User: The target is the RQC P-site tRNA stabilizing factor from the Terrabacteria group: MRLDKFLKVSRIIKRRSVASEVCGNGRVKLNGKVARASAEVKAGDILEISFGSGVSRVRITKVQETVRKDDAAELYEVMDGENLRQAAGPKAAQTAAAQADRTDK

The starting minibinder has 84 residues: SMSLEERIELFAARVYPNFKEIEEIMERYLEYKLRGEPRRARRERRRLLRAWRRAARRLGILSPREVERNFERVKMYFVEYLMQ

The predicted pose of the binder on its target:
């Protein structure tokens, strides 16, 4: 299965166009090596996904073409780091918004 | 004093929640790139840059020229917001 499709199907990255862009910017390593969106992935492979705030590492447990949303987390095991879904929240945006609310023009 | 990278991060943080138009343009831009529609992707990229330059003039965190010169770095902070 393509790396970008796996990221989408597993719901690690909700949209395939975003997954493809993240891979194209060198933010995903497959077994320690920067991988293209078209890289083939299989069970047992290790993904490292870089954010500006840190790195998440997951092991692929199985590969399926389609999976229900509630079962998507069964495709991988988090090894360390923050979950992408939680870490991708708008933390910096929330801080900036709070500061903006306190400051008049 | 803030580094350029810190100012880029702050710019994206202030713009993303307050400029819904930019999120919509980003979504179309990335989708056209994925589909291999380069003319449409270039059109959305131009629209994105124009919207970012307007935000820069309003906020003053980056100059419009700094946004243009650092397009790919600015884009990646917005991509991080869209990963959810």
């Amino acid at each position: 299965m393509r790396l970008d499709k796996f990221l989408k199907v597993s719901r690690i990255i909700k949209r395939r166009s975003v997954a493809s862009e993240v891979c194209g910017n060198g933010r995903v390593k497959l077994n320690g090596k920067v991988a293209r969106a078209s890289a083939e992935v299989k069970a047992g492979d290790i993904l490292e996904i870089s954010f500006g705030s840190g790195v998440s590492r997951v092991r692929i447990t199985k590969v399926q073409e389609t999976v229900r949303k509630d079962d998507a987390a069964e495709l991988y095991e988090v090894m360390d780091g923050e979950n992408l879904r939680q870490a991708a929240g708008p933390k910096a945006a929330q801080t900036a918004a709070a500061q903006a609310d306190r400051t008049d023009k | 004093s803030m580094s350029l990278e810190e100012r880029i991060e702050l710019f994206a943080a202030r713009v993303y929640p307050n400029f819904k138009e930019i999120e919509e343009i980003m979504e179309r831009y990335l989708e056209y790139k994925l589909r291999g529609e380069p003319r449409r992707a270039r059109r959305e990229r131009r629209r994105l840059l124009r919207a970012w330059r307007r935000a820069a003039r309003r906020l003053g965190i980056l100059s419009p020229r700094e946004v243009e010169r650092n397009f790919e770095r600015v884009k990646m902070y917005f991509v991080e917001y869209l990963m959810q």

Where do they meet?

Expert: Mainly along target residues I13 to R27, with further contacts at F51, G52, P90 and A93. The binder uses helices 2 and 4, mixing hydrophobic contacts with salt bridges to target R15, E21 and R27. All structures and binding effects here are computed, not measured. Each trial is compared with the baseline, the best design so far.

User: Describe the change in predicted affinity resulting from L30A+M76F.

Expert: Predicted affinity falls, so neither swap stays. In helix 2, alanine keeps leucine's contacts with target S17 and E21 but loses V18. In helix 4, F76 meets target N25 and R27 as methionine does. The pose shifts, and neither swap can be blamed alone.

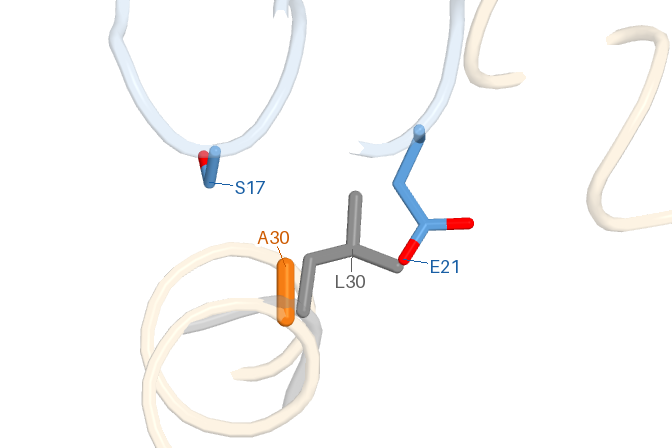
L30A near target S17 and E21, with the old binder laid onto the new pose (old side chain gray, new orange, target residues blue). Each close-up shows one of several predicted models, with close polar atoms joined by dashes; the text counts only contacts that most of the models share.

User: Is Y81F predicted to make the binder less effective?

Expert: No, about equally effective in the model, and Y81 stays. This helix 4 ring trades target A93 for G89 while keeping P90, suggesting that its hydroxyl matters little.

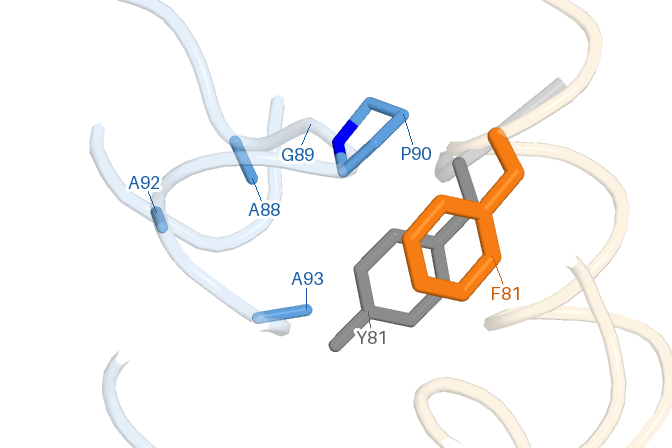
Y81F near target G89, P90 and A93.

User: Might L10K be expected to bind more poorly?

Expert: No; similar binding is expected, so the baseline stands. L10 in helix 1 has no steady partner, whereas lysine reaches target A100 and pairs with D104. Contacts lost by binder M76 and Y81 may offset that gain.

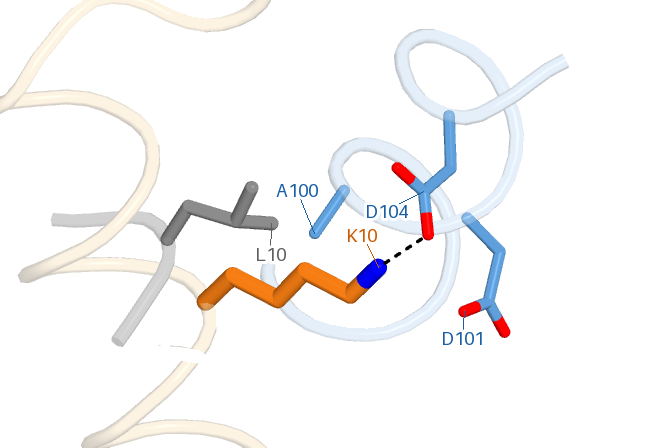
L10K near target A100, D101 and D104.

User: How does predicted affinity change with A13G+R14V?

Expert: Predicted affinity falls, and both swaps are dropped. Binder A13 grazes target A93 and A96, while G13 makes no lasting contact, nor does either residue at 14. Glycine and valine both favor helices less than the residues they replace, so helix 1 may be destabilized.

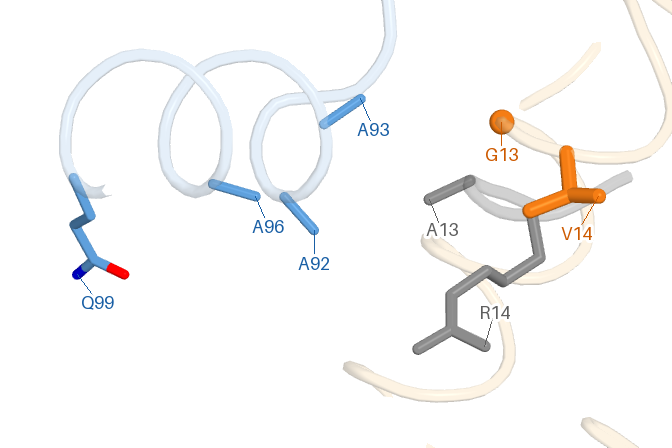
A13G+R14V near target A93, A96 and Q99.

User: Does L34D+Q84N render the modelled binder less effective?

Expert: Yes, it is predicted to be less effective. L34 in helix 2 rests against target R16 and S17; aspartate instead hydrogen-bonds to S20 but approaches the like-charged target D4. At the binder's tail, N84 loses a backbone hydrogen bond to target K14. Either could hurt, and neither is kept.

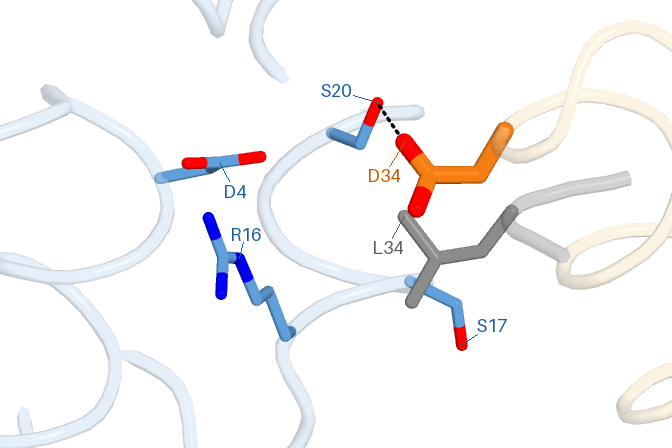
L34D near target D4, R16, S17 and S20.

User: Might E80Y+Y81M be expected to bind more poorly?

Expert: No; predicted binding is similar, leaving the baseline unchanged. In helix 4, Y80 gives up glutamate's salt bridge to target R27 but adds contact with A88 and a hydrogen bond to the A87 backbone. M81 lets go of target P90 and A93. Gains and losses may cancel.

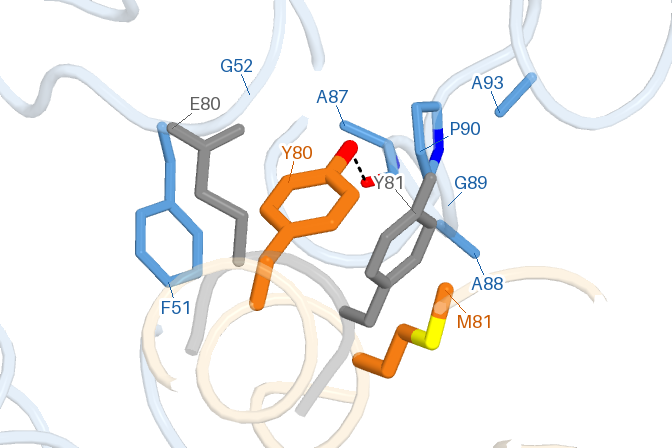
E80Y+Y81M near target F51, G52, A87, A88 and P90.

User: Describe the predicted effect of K33H on affinity.

Expert: Predicted affinity falls sharply, so K33 stays. This helix 2 lysine forms a salt bridge with target E21. Histidine, shorter and mostly neutral, finds no stable partner, and the pose moves. The charge pair probably helps position the binder.

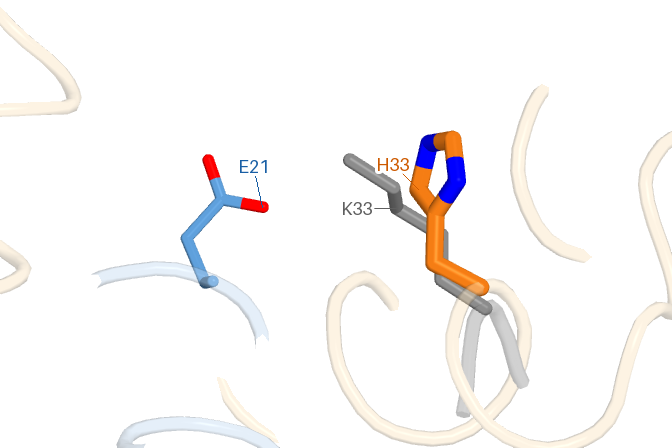
K33H near target E21.

User: Is R14V alone predicted to make binding less effective?

Expert: Yes, less effective in the model, and it is discarded. Valine touches target A96 where arginine has no steady contact, so contacts don't explain the decline. Its branched side chain may suit helix 1 poorly.

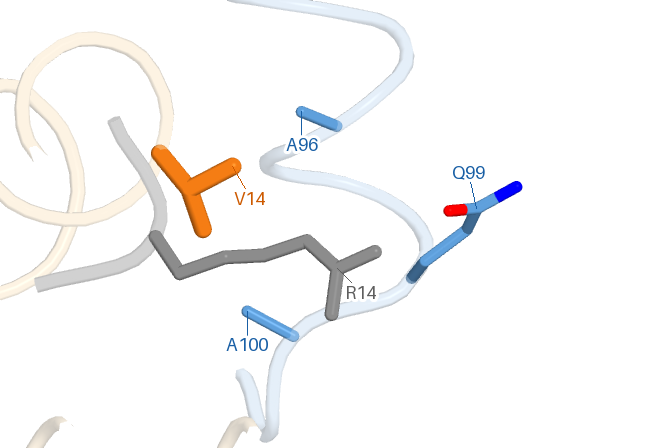
R14V near target A96, Q99 and A100.

User: Might M83Y be expected to bind more poorly?

Expert: Yes, poorer binding is expected, so the baseline holds. M83 in helix 4 nestles against target I13, V22 and F51. Tyrosine loses V22 and hydrogen-bonds to the target's I12 backbone. Accommodating its hydroxyl may seat the ring awkwardly in this hydrophobic patch.

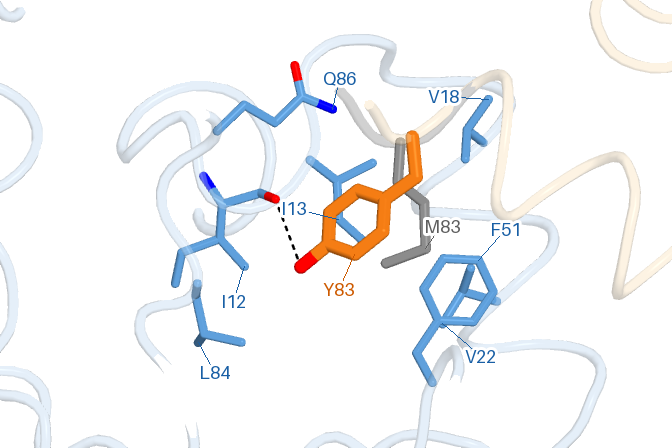
M83Y near target I12, I13, V22 and F51.

User: What happens to predicted affinity with M83F?

Expert: Predicted affinity holds about steady, and the swap is not adopted. Phenylalanine keeps target I13, loses V22 and F51, and gains A88 and a backbone hydrogen bond with K14, apparently an even trade.

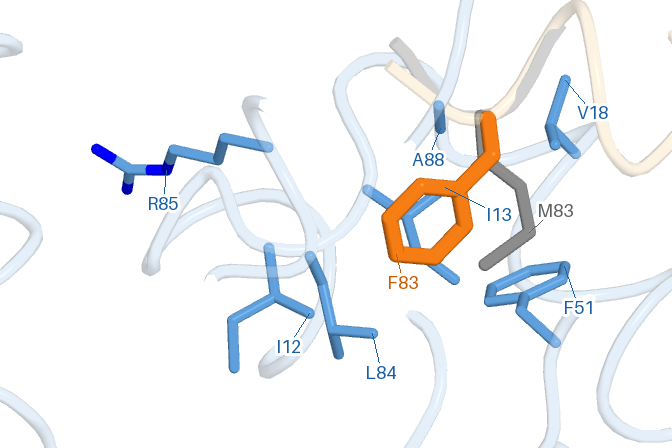
M83F near target I13, F51 and A88.

User: Does E27R+L34A render the modelled binder less effective?

Expert: Yes, weaker binding is predicted, and both are dropped. In helix 2, E27R replaces a salt bridge to target R15 with neighboring positive charges, while A34 keeps target S17 but loses R16. Repulsion and lost contact are both plausible causes.

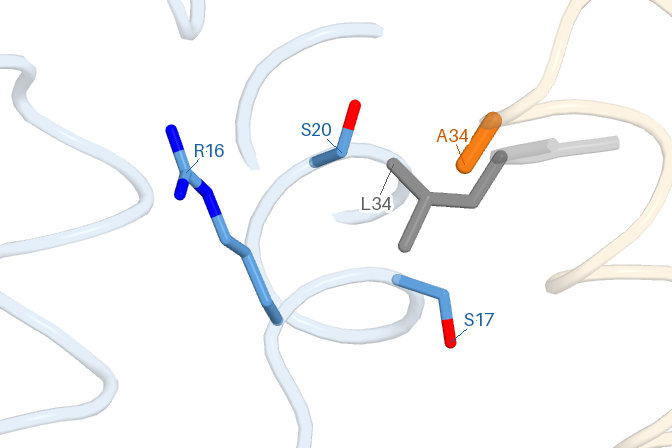
L34A near target R16, S17 and S20.

User: Might L30K be expected to bind more poorly?

Expert: Yes, far poorer binding is expected, so L30 stays. Leucine lies against target S17, V18 and E21, but the variant cannot be placed reliably. Even with E21 nearby, this spot seems to need hydrophobic bulk rather than charge.

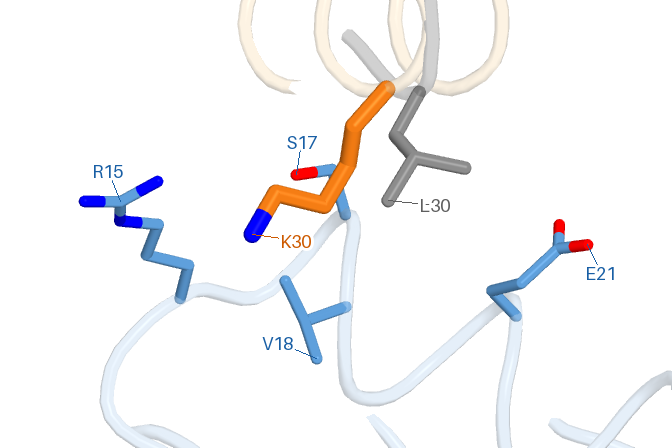
L30K laid onto the baseline pose, near target S17, V18 and E21.

User: Describe the change in predicted affinity from R14V+R73A.

Expert: Predicted affinity falls, and the baseline remains. Binder V14 again touches target A96, while position 73 in helix 4 has no steady contact either way. R14V alone also fares worse, so R73A need not be responsible.

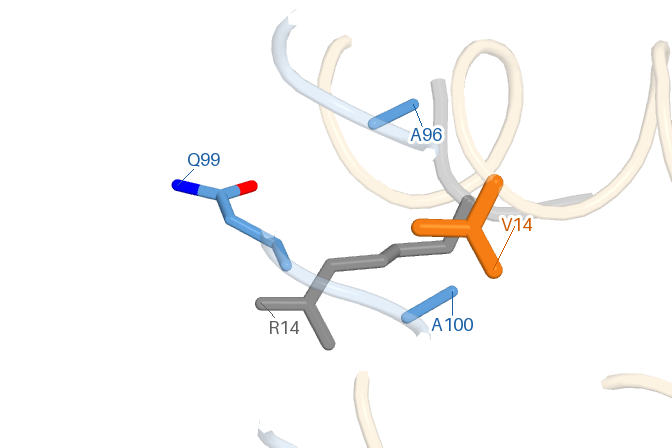
R14V near target A96, Q99 and A100.

User: Is L30H+Y81I predicted to make the binder less effective?

Expert: Yes, far less effective in the model, and neither is kept. No trustworthy pose emerges, so the new contacts are unknown. Losing leucine beside target V18 fits the other trials at binder position 30, but removing the Y81 ring from target P90 and A93 may contribute.

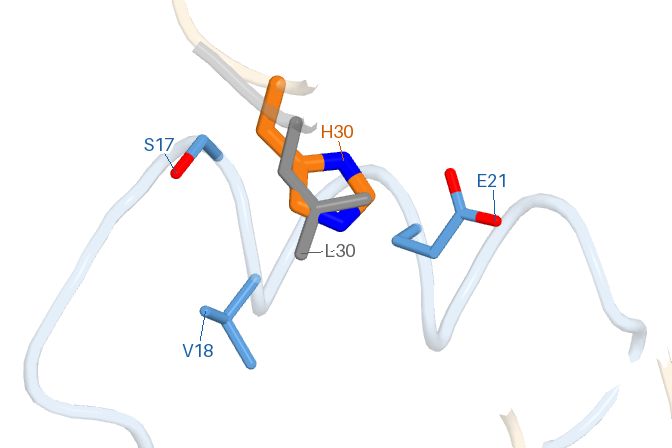
L30H laid onto the baseline pose, near target S17, V18 and E21.

User: Might Q84G be expected to bind more poorly?

Expert: No; similar binding is expected, and Q84 stays. The binder's tail hydrogen-bonds to target K14 through its backbone, which glycine also does.

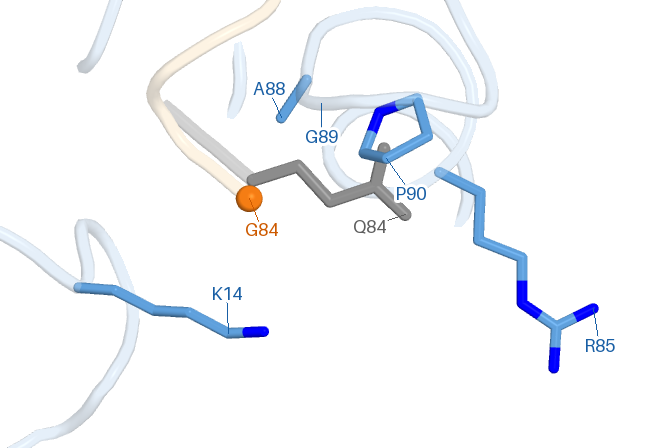
Q84G near target K14, R85 and G89.

User: How does predicted affinity respond to E6Q+P17L?

Expert: Predicted affinity rises, making this the new baseline. Both sit in helix 1, where position 6 has no steady contact before or after. Unlike proline, L17 reaches target A93 and Q94. Binder Y16 also gains target P90 and A93, and binder E9 gains A96. Replacing proline may regularize the helix while adding hydrophobic surface, though neither swap is tested alone.

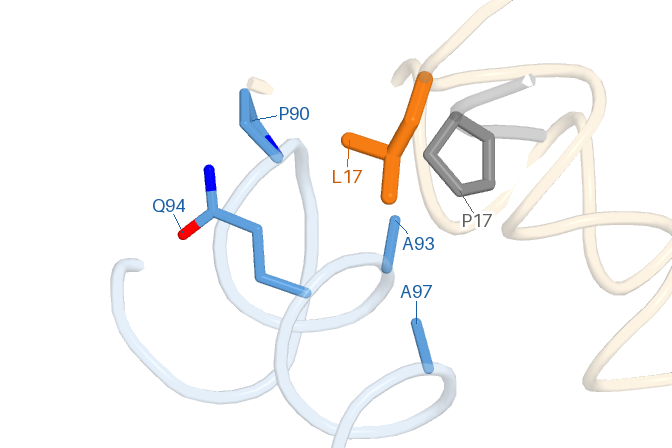
P17L near target P90, A93, Q94 and A97.

User: On this baseline, is M83F predicted to make binding less effective?

Expert: No, it is predicted to be more effective, and it is kept. Here methionine touches target I13, V22 and A88. Phenylalanine retains those and adds V18, F51 and a backbone hydrogen bond with K14. The same swap is neutral on the starting design, so the helix 1 changes may let the ring settle differently.

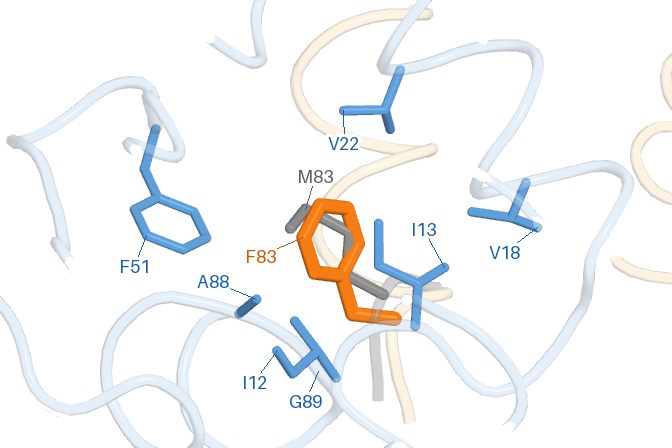
M83F near target I13, V18, V22, F51 and A88.

User: Which design is best overall?

Expert: E6Q+P17L+M83F, predicted to bind far better than the start, with a confidently modelled interface: SMSLEQRIELFAARVYLNFKEIEEIMERYLEYKLRGEPRRARRERRRLLRAWRRAARRLGILSPREVERNFERVKMYFVEYLFQ

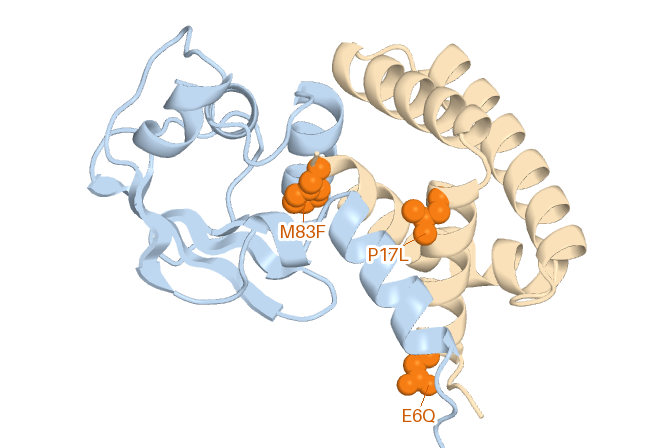
The final complex, with the target pale blue, the binder pale orange and the changed side chains as orange spheres.

User: What does this target want from a binder?

Expert: The predictions favor a hydrophobic center: binder L30 against target V18, and F83 among target I13, V18, V22 and F51. Around it they favor complementary charges, most clearly binder K33 opposite target E21. Binder E27 opposite target R15, L34 beside target R16 and S17, and L17 against target A93 and Q94 also look useful, though that evidence comes from paired swaps. Binder R14 is preferred to valine and pairs with target D101 in the final model.

They disfavor small, polar or charged side chains at binder position 30, histidine at 33, tyrosine at 83, and probably like charges facing target R15 or D4. Binder positions 10, 80, 81 and 84 tolerate some change. A neutral swap can be worth retrying once the rest of the interface changes.